Student: The target is a DUF1854 domain-containing protein from Poribacteria bacterium.

Target sequence: MMKTEEVRLLDPKKVKLFRNEFNELSLEYEGRRYDNISVLKAFPLSASTCYIALIDEDDKEIGMIEEIHLMSDKSRRVLEEELSKRYVIPKIIRVLEVDEIFGMPIWRVVTDRGERTIELKSRHDAKLLPSGRVIIRDMDGNRYEIPNFWEMDPRSRGLIETEL

Starting minibinder: MSKDIEELEKLSEEADERIIFEPPSGDSGASEEDKEEFKKALKKIMKKLKKLKKKIKNKILKTMVQFVLIRLDNISKNL

Predicted starting complex, target first:
Amino acid sequence: MMKTEEVRLLDPKKVKLFRNEFNELSLEYEGRRYDNISVLKAFPLSASTCYIALIDEDDKEIGMIEEIHLMSDKSRRVLEEELSKRYVIPKIIRVLEVDEIFGMPIWRVVTDRGERTIELKSRHDAKLLPSGRVIIRDMDGNRYEIPNFWEMDPRSRGLIETEL
Amino acid sequence: MSKDIEELEKLSEEADERIIFEPPSGDSGASEEDKEEFKKALKKIMKKLKKLKKKIKNKILKTMVQFVLIRLDNISKNL
């Protein structure tokens, strides 16, 4: 509950996000239009769909969306696309093979950025979150995500379920 | 993107890293030493966030910092 500063919590059902003619992120909300806005996650990894801040092109506050899944599908998809550009994390689409050498898991995967071999320090560097999202950290500190483990193909799930 | 936004994002990601990958283990043997090290790490991050909050003039960014602080405090208290 926020009591210390004024915060404009936007009604998610009234939020209309779209790309304008210049391919900039635009908002229409309660009769006002904002062009070239920015979006920020308060919790980029652990609660990535909650408390999304919207900021106008002059860095002034517009408001905050408490939970993006309450938005229309159209606006939510535009928002998710914009957030993915700002918070770049490769998405694992499929798992091809999982090996282990001296306690170090090695995952061969197909990501949205191409095939990668991910070397983890230990099994503790792959974590399944309550949302179904999996966050993986390689030996160099690079991060990868599986957007929803339960929606993965059965082969990929079978290869990694014991590693989670 | 302002420097305040970048600092907030860095601190928030640092906290998420600790919460996701380095929590004290649950039933298998988190020692009181492990819990104390985790709390100490969160307190260091919270101290930096409190300093950042004082510098920020943008109201929504201050509110974002406050939410992060509240969450970290709750996690620390519930160990």
């Amino acid at each position: 509950m926020m009591k210390t500063e004024e915060v404009r919590l936007l009604d998610p059902k009234k939020v209309k996000l779209f790309r304008n003619e210049f391919n900039e992120l635009s908002l229409e909300y309660e009769g006002r239009r904002y062009d070239n806005i920015s979006v920020l996650k308060a919790f980029p990894l652990s609660a990535s769909t909650c408390y999304i801040a919207l900021i106008d092109e002059d860095d002034k506050e517009i408001g905050m969306i408490e939970e993006i899944h309450l938005m229309s599908d159209k606006s939510r998809r535009v928002l998710e696309e914009e957030l993915s550009k700002r918070y770049v994390i490769p998405k694992i689409i499929r798992v091809l093979e999982v090996d282990e050498i001296f306690g170090m898991p090695i995952w061969r995967v197909v990501t949205d950025r191409g095939e990668r071999t991910i070397e983890l320090k230990s099994r503790h560097d792959a974590k399944l979150l309550p949302s179904g999202r999996v966050i993986i950290r390689d030996m160099d500190g690079n991060r990868y995500e599986i957007p929803n483990f339960w929606e993965m193909d059965p082969r990929s799930r079978g290869l990694i379920e014991t590693e989670l | 993107m302002s420097k305040d936004i970048e600092e907030l994002e860095k601190l928030s990601e640092e906290a998420d890293e600790r919460i996701i990958f380095e929590p004290p283990s649950g039933d298998s043997g988190a020692s009181e030493e492990d819990k104390e090290e985790f709390k100490k790490a969160l307190k260091k991050i919270m101290k930096k966030l409190k300093k950042l909050k004082k510098k920020i003039k943008n109201k929504i960014l201050k509110t974002m910092v406050q939410f992060v602080l509240i969450r970290l405090d709750n996690i620390s208290k519930n160990l």

Tutor: Every structure and binding effect here is predicted by computation, not measured in a laboratory.

Student: Does F67H make this binder a better binder?

Tutor: No, it's predicted to be about the same. On binder helix 3, histidine rests against target Y51 and M64 just as phenylalanine does, so a more polar ring seems tolerated. F67 stays.

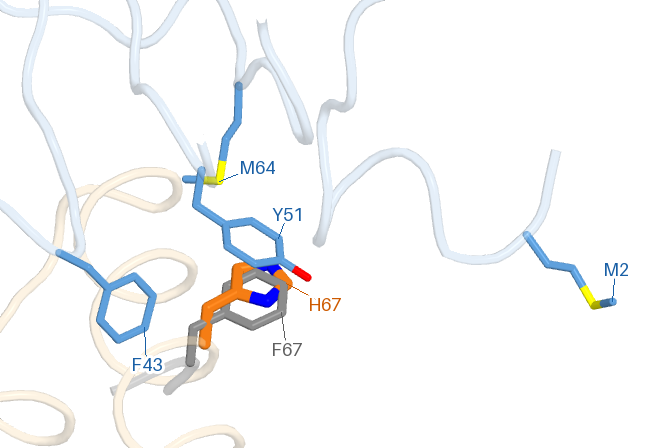
F67H near target F43, Y51 and M64, with the old side chain gray, the new one orange and target residues blue. Only one of the repeated predictions is pictured each time, with dashes for its possible hydrogen bonds; the text follows the consensus of the predictions, so the two can differ.

Student: How would Q66F with L69D change engagement with the target?

Tutor: It strengthens predicted engagement. On helix 3, Q66 only grazes target T4, and neither F66 nor either residue at 69 holds a steady contact. The contacts don't explain the gain or say which swap matters. Both enter the running best.

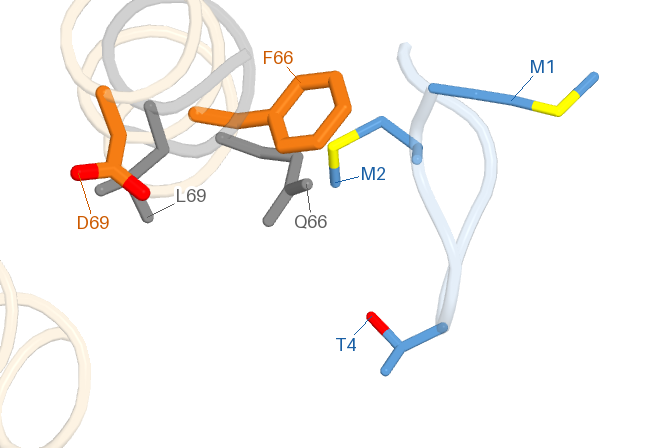
Q66F and L69D, with target M1, M2 and T4.

Student: Should I expect L8F to leave binding intact, or change it?

Tutor: Expect a change for the better. On helix 1, leucine makes no lasting target contact, whereas phenylalanine reaches target A42. The larger ring probably buries more nonpolar surface. F8 is kept.

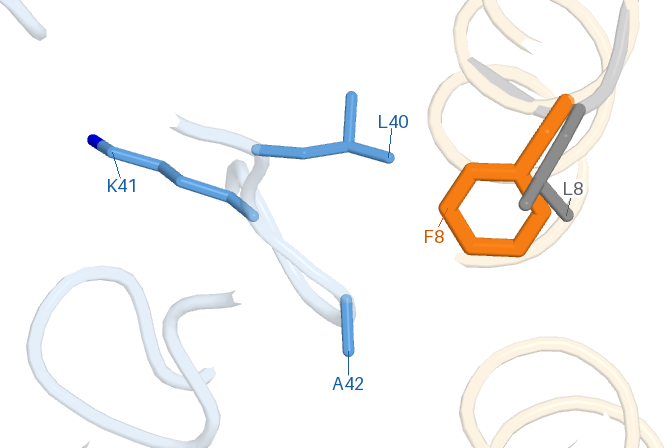
L8F beside target L40, K41 and A42.

Student: Would the E14Q and D16E variant bind less well than the running best?

Tutor: Yes, it's predicted to bind less well. Both sit on helix 1, where position 14 has no steady target contact either way. Binder D16 lies along the target's F43 to S46 loop, hydrogen bonding to the L45 and S46 backbone and to the S46 side chain. E16 keeps those bonds but loses touch with target P44. Either swap could be responsible, and the pair is dropped.

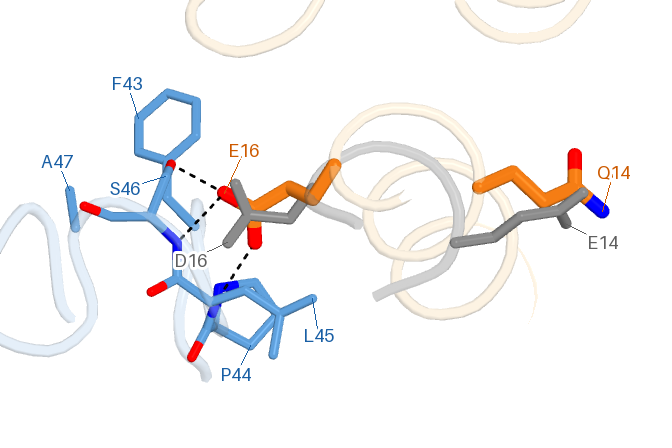
D16E and E14Q, with target F43 through A47.

Student: Does E14Y with R71I hurt binding?

Tutor: Yes, the prediction is that it hurts. Binder position 14 still has no steady partner, and on helix 3 isoleucine touches target F43 as arginine does. Elsewhere, binder I19 gains target F43 while binder F66 loses a contact with target T4. That offers no clear explanation, and neither swap is kept.

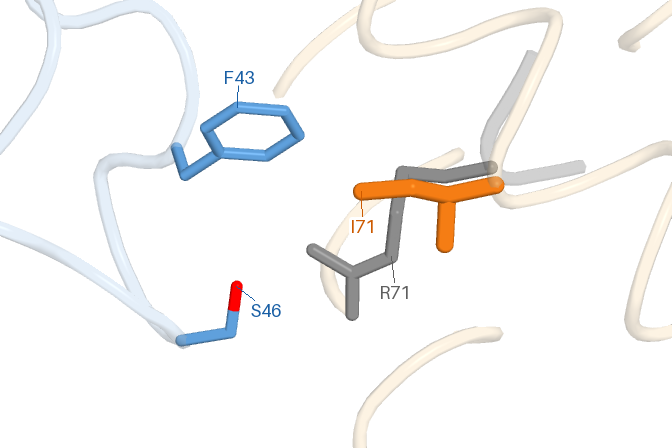
R71I near target F43 and S46.

Student: Does D16E with R18Y make this a better binder?

Tutor: Yes, in the predictions it does. This time E16 retains all of aspartate's loop contacts, including target P44. Position 18, also on helix 1, has no steady contact before or after. Binder E22 gains a salt bridge to target K127, the binder's E13 backbone hydrogen bonds to target R143, and binder I19 meets target F43, though binder I20 loses target L129.

The helix may settle better overall. Since D16E also appears in a weaker design, I can't credit it alone. Both swaps join the running best.

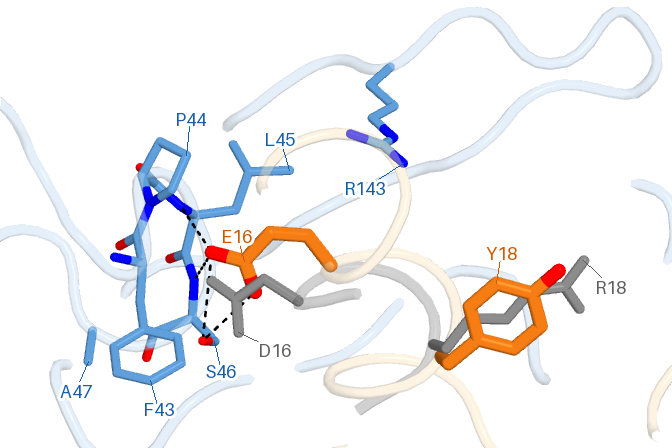
D16E and R18Y, with target F43 through A47 and R143.

Student: How would E17N change engagement?

Tutor: It leaves predicted engagement about unchanged. On helix 1, E17 forms salt bridges with target R137 and R143. Asparagine hydrogen bonds to both instead, suggesting that a neutral acceptor can stand in for the acid. E17 stays.

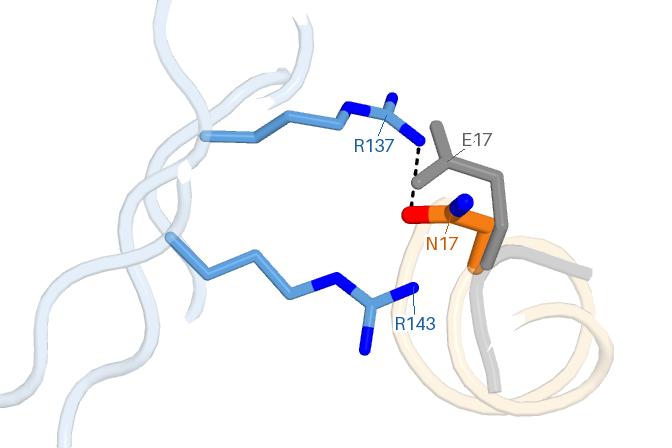
E17N facing target R137 and R143.

Student: Should I expect F8Y to leave binding intact, or change it?

Tutor: Expect a change for the worse. Tyrosine keeps the contact with target A42 and adds a hydrogen bond to its backbone. But binder S12 loses its own bond to that backbone, and binder M64 trades target K41 for target M64. The new bond may merely displace an existing one. F8 remains.

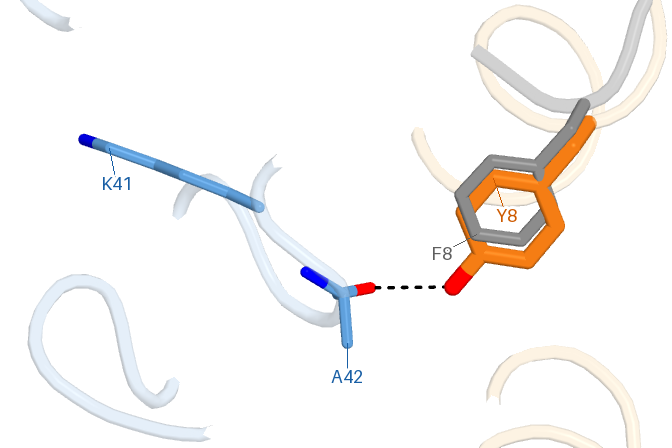
F8Y beside target K41 and A42.

Student: Would the E17R variant bind less well than the running best?

Tutor: Yes, less well, by prediction. Arginine still touches target R137, but both salt bridges give way to a positive charge close to that residue. Because neutral asparagine is tolerated, repulsion is a likelier cause than lost charge pairing alone. The swap is dropped.

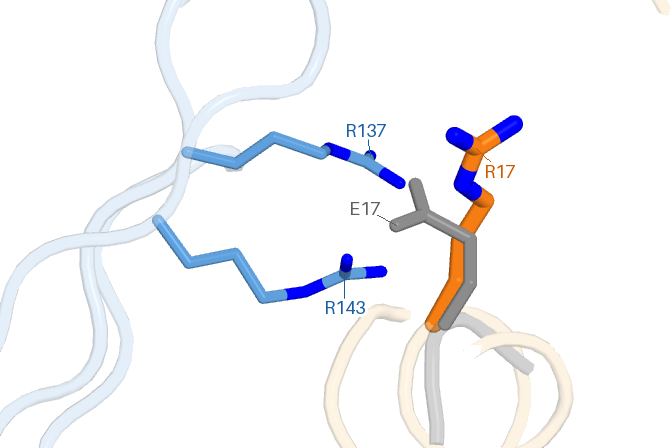
E17R facing target R137 and R143.

Student: Does F21K hurt binding?

Tutor: Yes, it hurts modelled binding. In the loop after helix 1, binder F21 nestles among target D125, K127, I135 and R137. Lysine gives up that packing and puts a like charge near R137, while binder I20 loses target K127. Though charged residues line this patch, their carbon chains and I135 apparently suit a nonpolar ring. F21 stays.

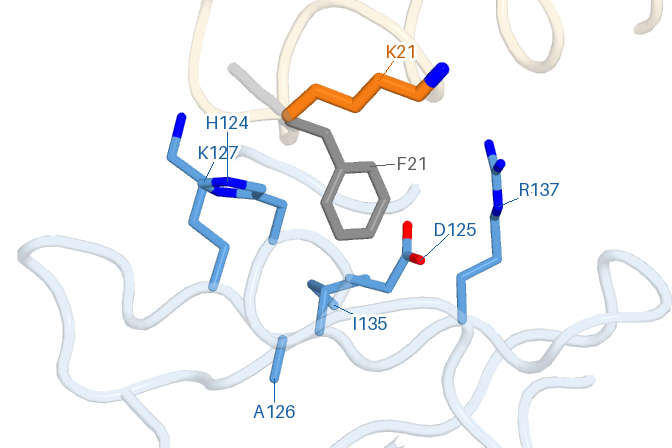
F21K with target H124 through K127, I135 and R137.

Student: Does I19L with I20N make this a better binder?

Tutor: No, it's predicted to be far worse. At the end of helix 1, leucine preserves I19's contact with target F43. Binder I20 sits against target L45, S46, K127 and I135, whereas asparagine holds none of them. Binder E16 also loses a hydrogen bond to target S46. Losing the hydrophobic anchor at 20 is the likelier cause, though the swaps come together. Neither is kept.

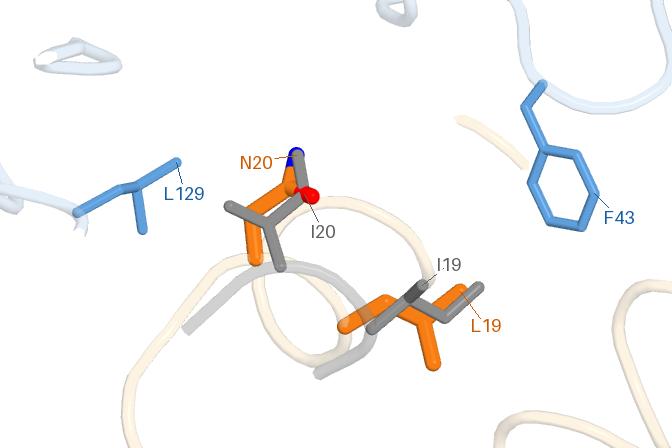
I20N and I19L near target F43 and L129, with the old binder laid onto the new pose.

Student: How would E16R with L61G change engagement?

Tutor: It greatly weakens predicted engagement, and no reliable bound arrangement emerges, so new contacts can't be read. Arginine cannot accept the hydrogen bonds that E16 takes from the target loop. Binder L61 only brushes target L40, but glycine could destabilize helix 3. Either might contribute, and both are dropped.

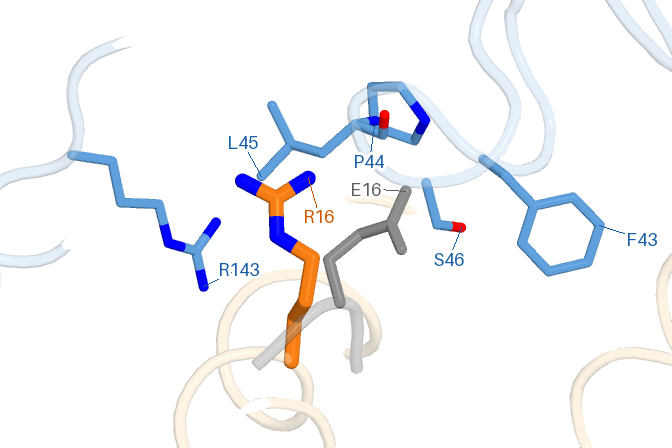
E16R near target F43 through S46 and R143, with the variant laid onto the earlier design's pose.

Student: Should I expect F8W with M64G to leave binding intact, or change it?

Tutor: Expect a large change for the worse. Tryptophan keeps target A42 and also reaches target L40. On helix 3, however, binder M64 covers target L40, K41, A42 and A53, and glycine loses them all. I suspect the resulting gap and a looser helix, but tryptophan's share is unknown. Neither carries forward.

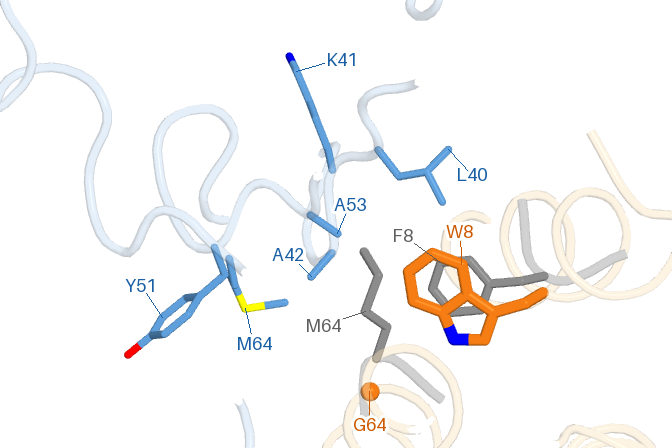
M64G and F8W, with target L40, K41, A42, Y51, A53 and M64.

Student: Would the E16K and S28D variant bind less well than the running best?

Tutor: Yes, it's predicted to bind far less well, with no trustworthy placement on the target. Binder S28, in a loop, hardly reaches target H124, while E16 makes close hydrogen bonds that lysine cannot accept. That points toward position 16 without isolating it. The pair is dropped.

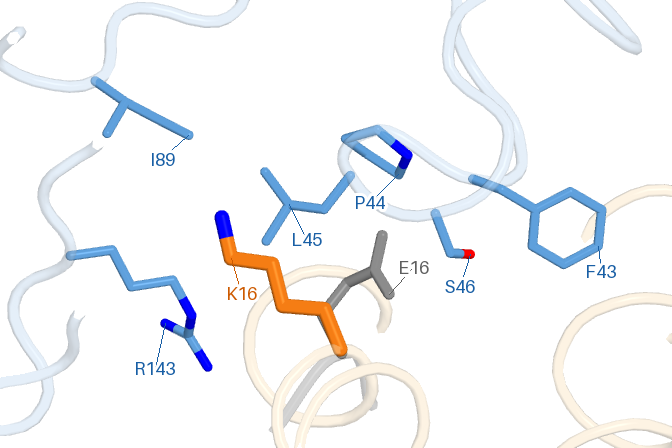
E16K with target F43 through S46, I89 and R143.

Student: Does E16F with F67W hurt binding?

Tutor: Yes, it hurts predicted binding badly. F16 lies against target F43, P44 and L45 but forms none of glutamate's hydrogen bonds. W67 keeps target F43, Y51 and M64 and adds A42, while binder F8 and S12 both lose their hold on A42. Lost loop bonds, crowding by tryptophan, or both could explain it. Neither is kept.

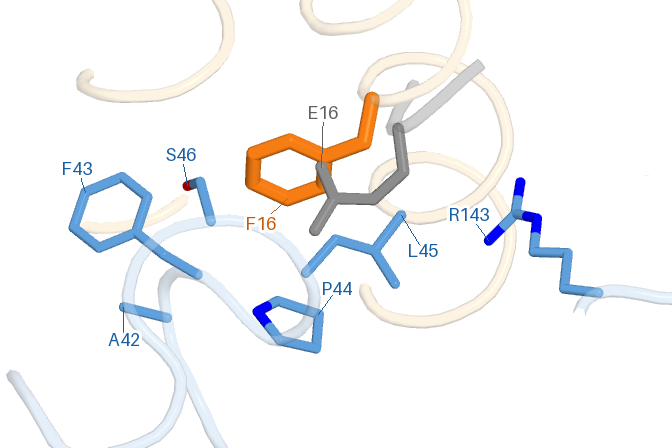
E16F near target A42 through S46 and R143.

Student: Which design comes out best overall?

Tutor: The one carrying L8F, D16E, R18Y, Q66F and L69D. It is predicted to bind far better than the start, with a confidently modelled interface.

Final sequence: MSKDIEEFEKLSEEAEEYIIFEPPSGDSGASEEDKEEFKKALKKIMKKLKKLKKKIKNKILKTMVFFVDIRLDNISKNL

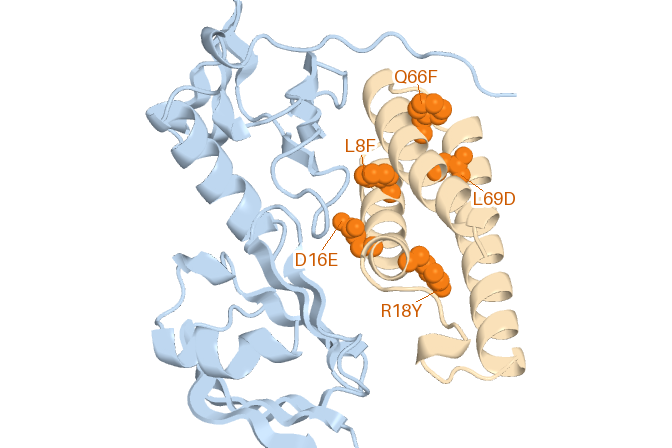
The final complex, with the target pale blue, the binder pale orange and side chains that differ from the start as orange spheres.

Student: What does this target want from a binder?

Tutor: The predictions favor an acid at binder position 16, accepting hydrogen bonds from the target loop at L45 and S46. Every design with a basic or aromatic residue there fares far worse, though each carries a second swap. At 17, glutamate or asparagine suits target R137 and R143.

Around these, they favor hydrophobic side chains: phenylalanine at 8 against target A42, isoleucine at 20 and phenylalanine at 21 against target K127 and I135, and methionine at 64 over target L40 and A53. Position 67 takes phenylalanine or histidine. Binder E9 pairing with target R86, and binder I60 against target A53 and I55, persist from start to finish but aren't tested.

They argue against positive charge near target R137, against stripping away the nonpolar side chains at 20, 21 or 64, and against tyrosine at 8, where an added hydrogen bond comes at a neighbor's expense.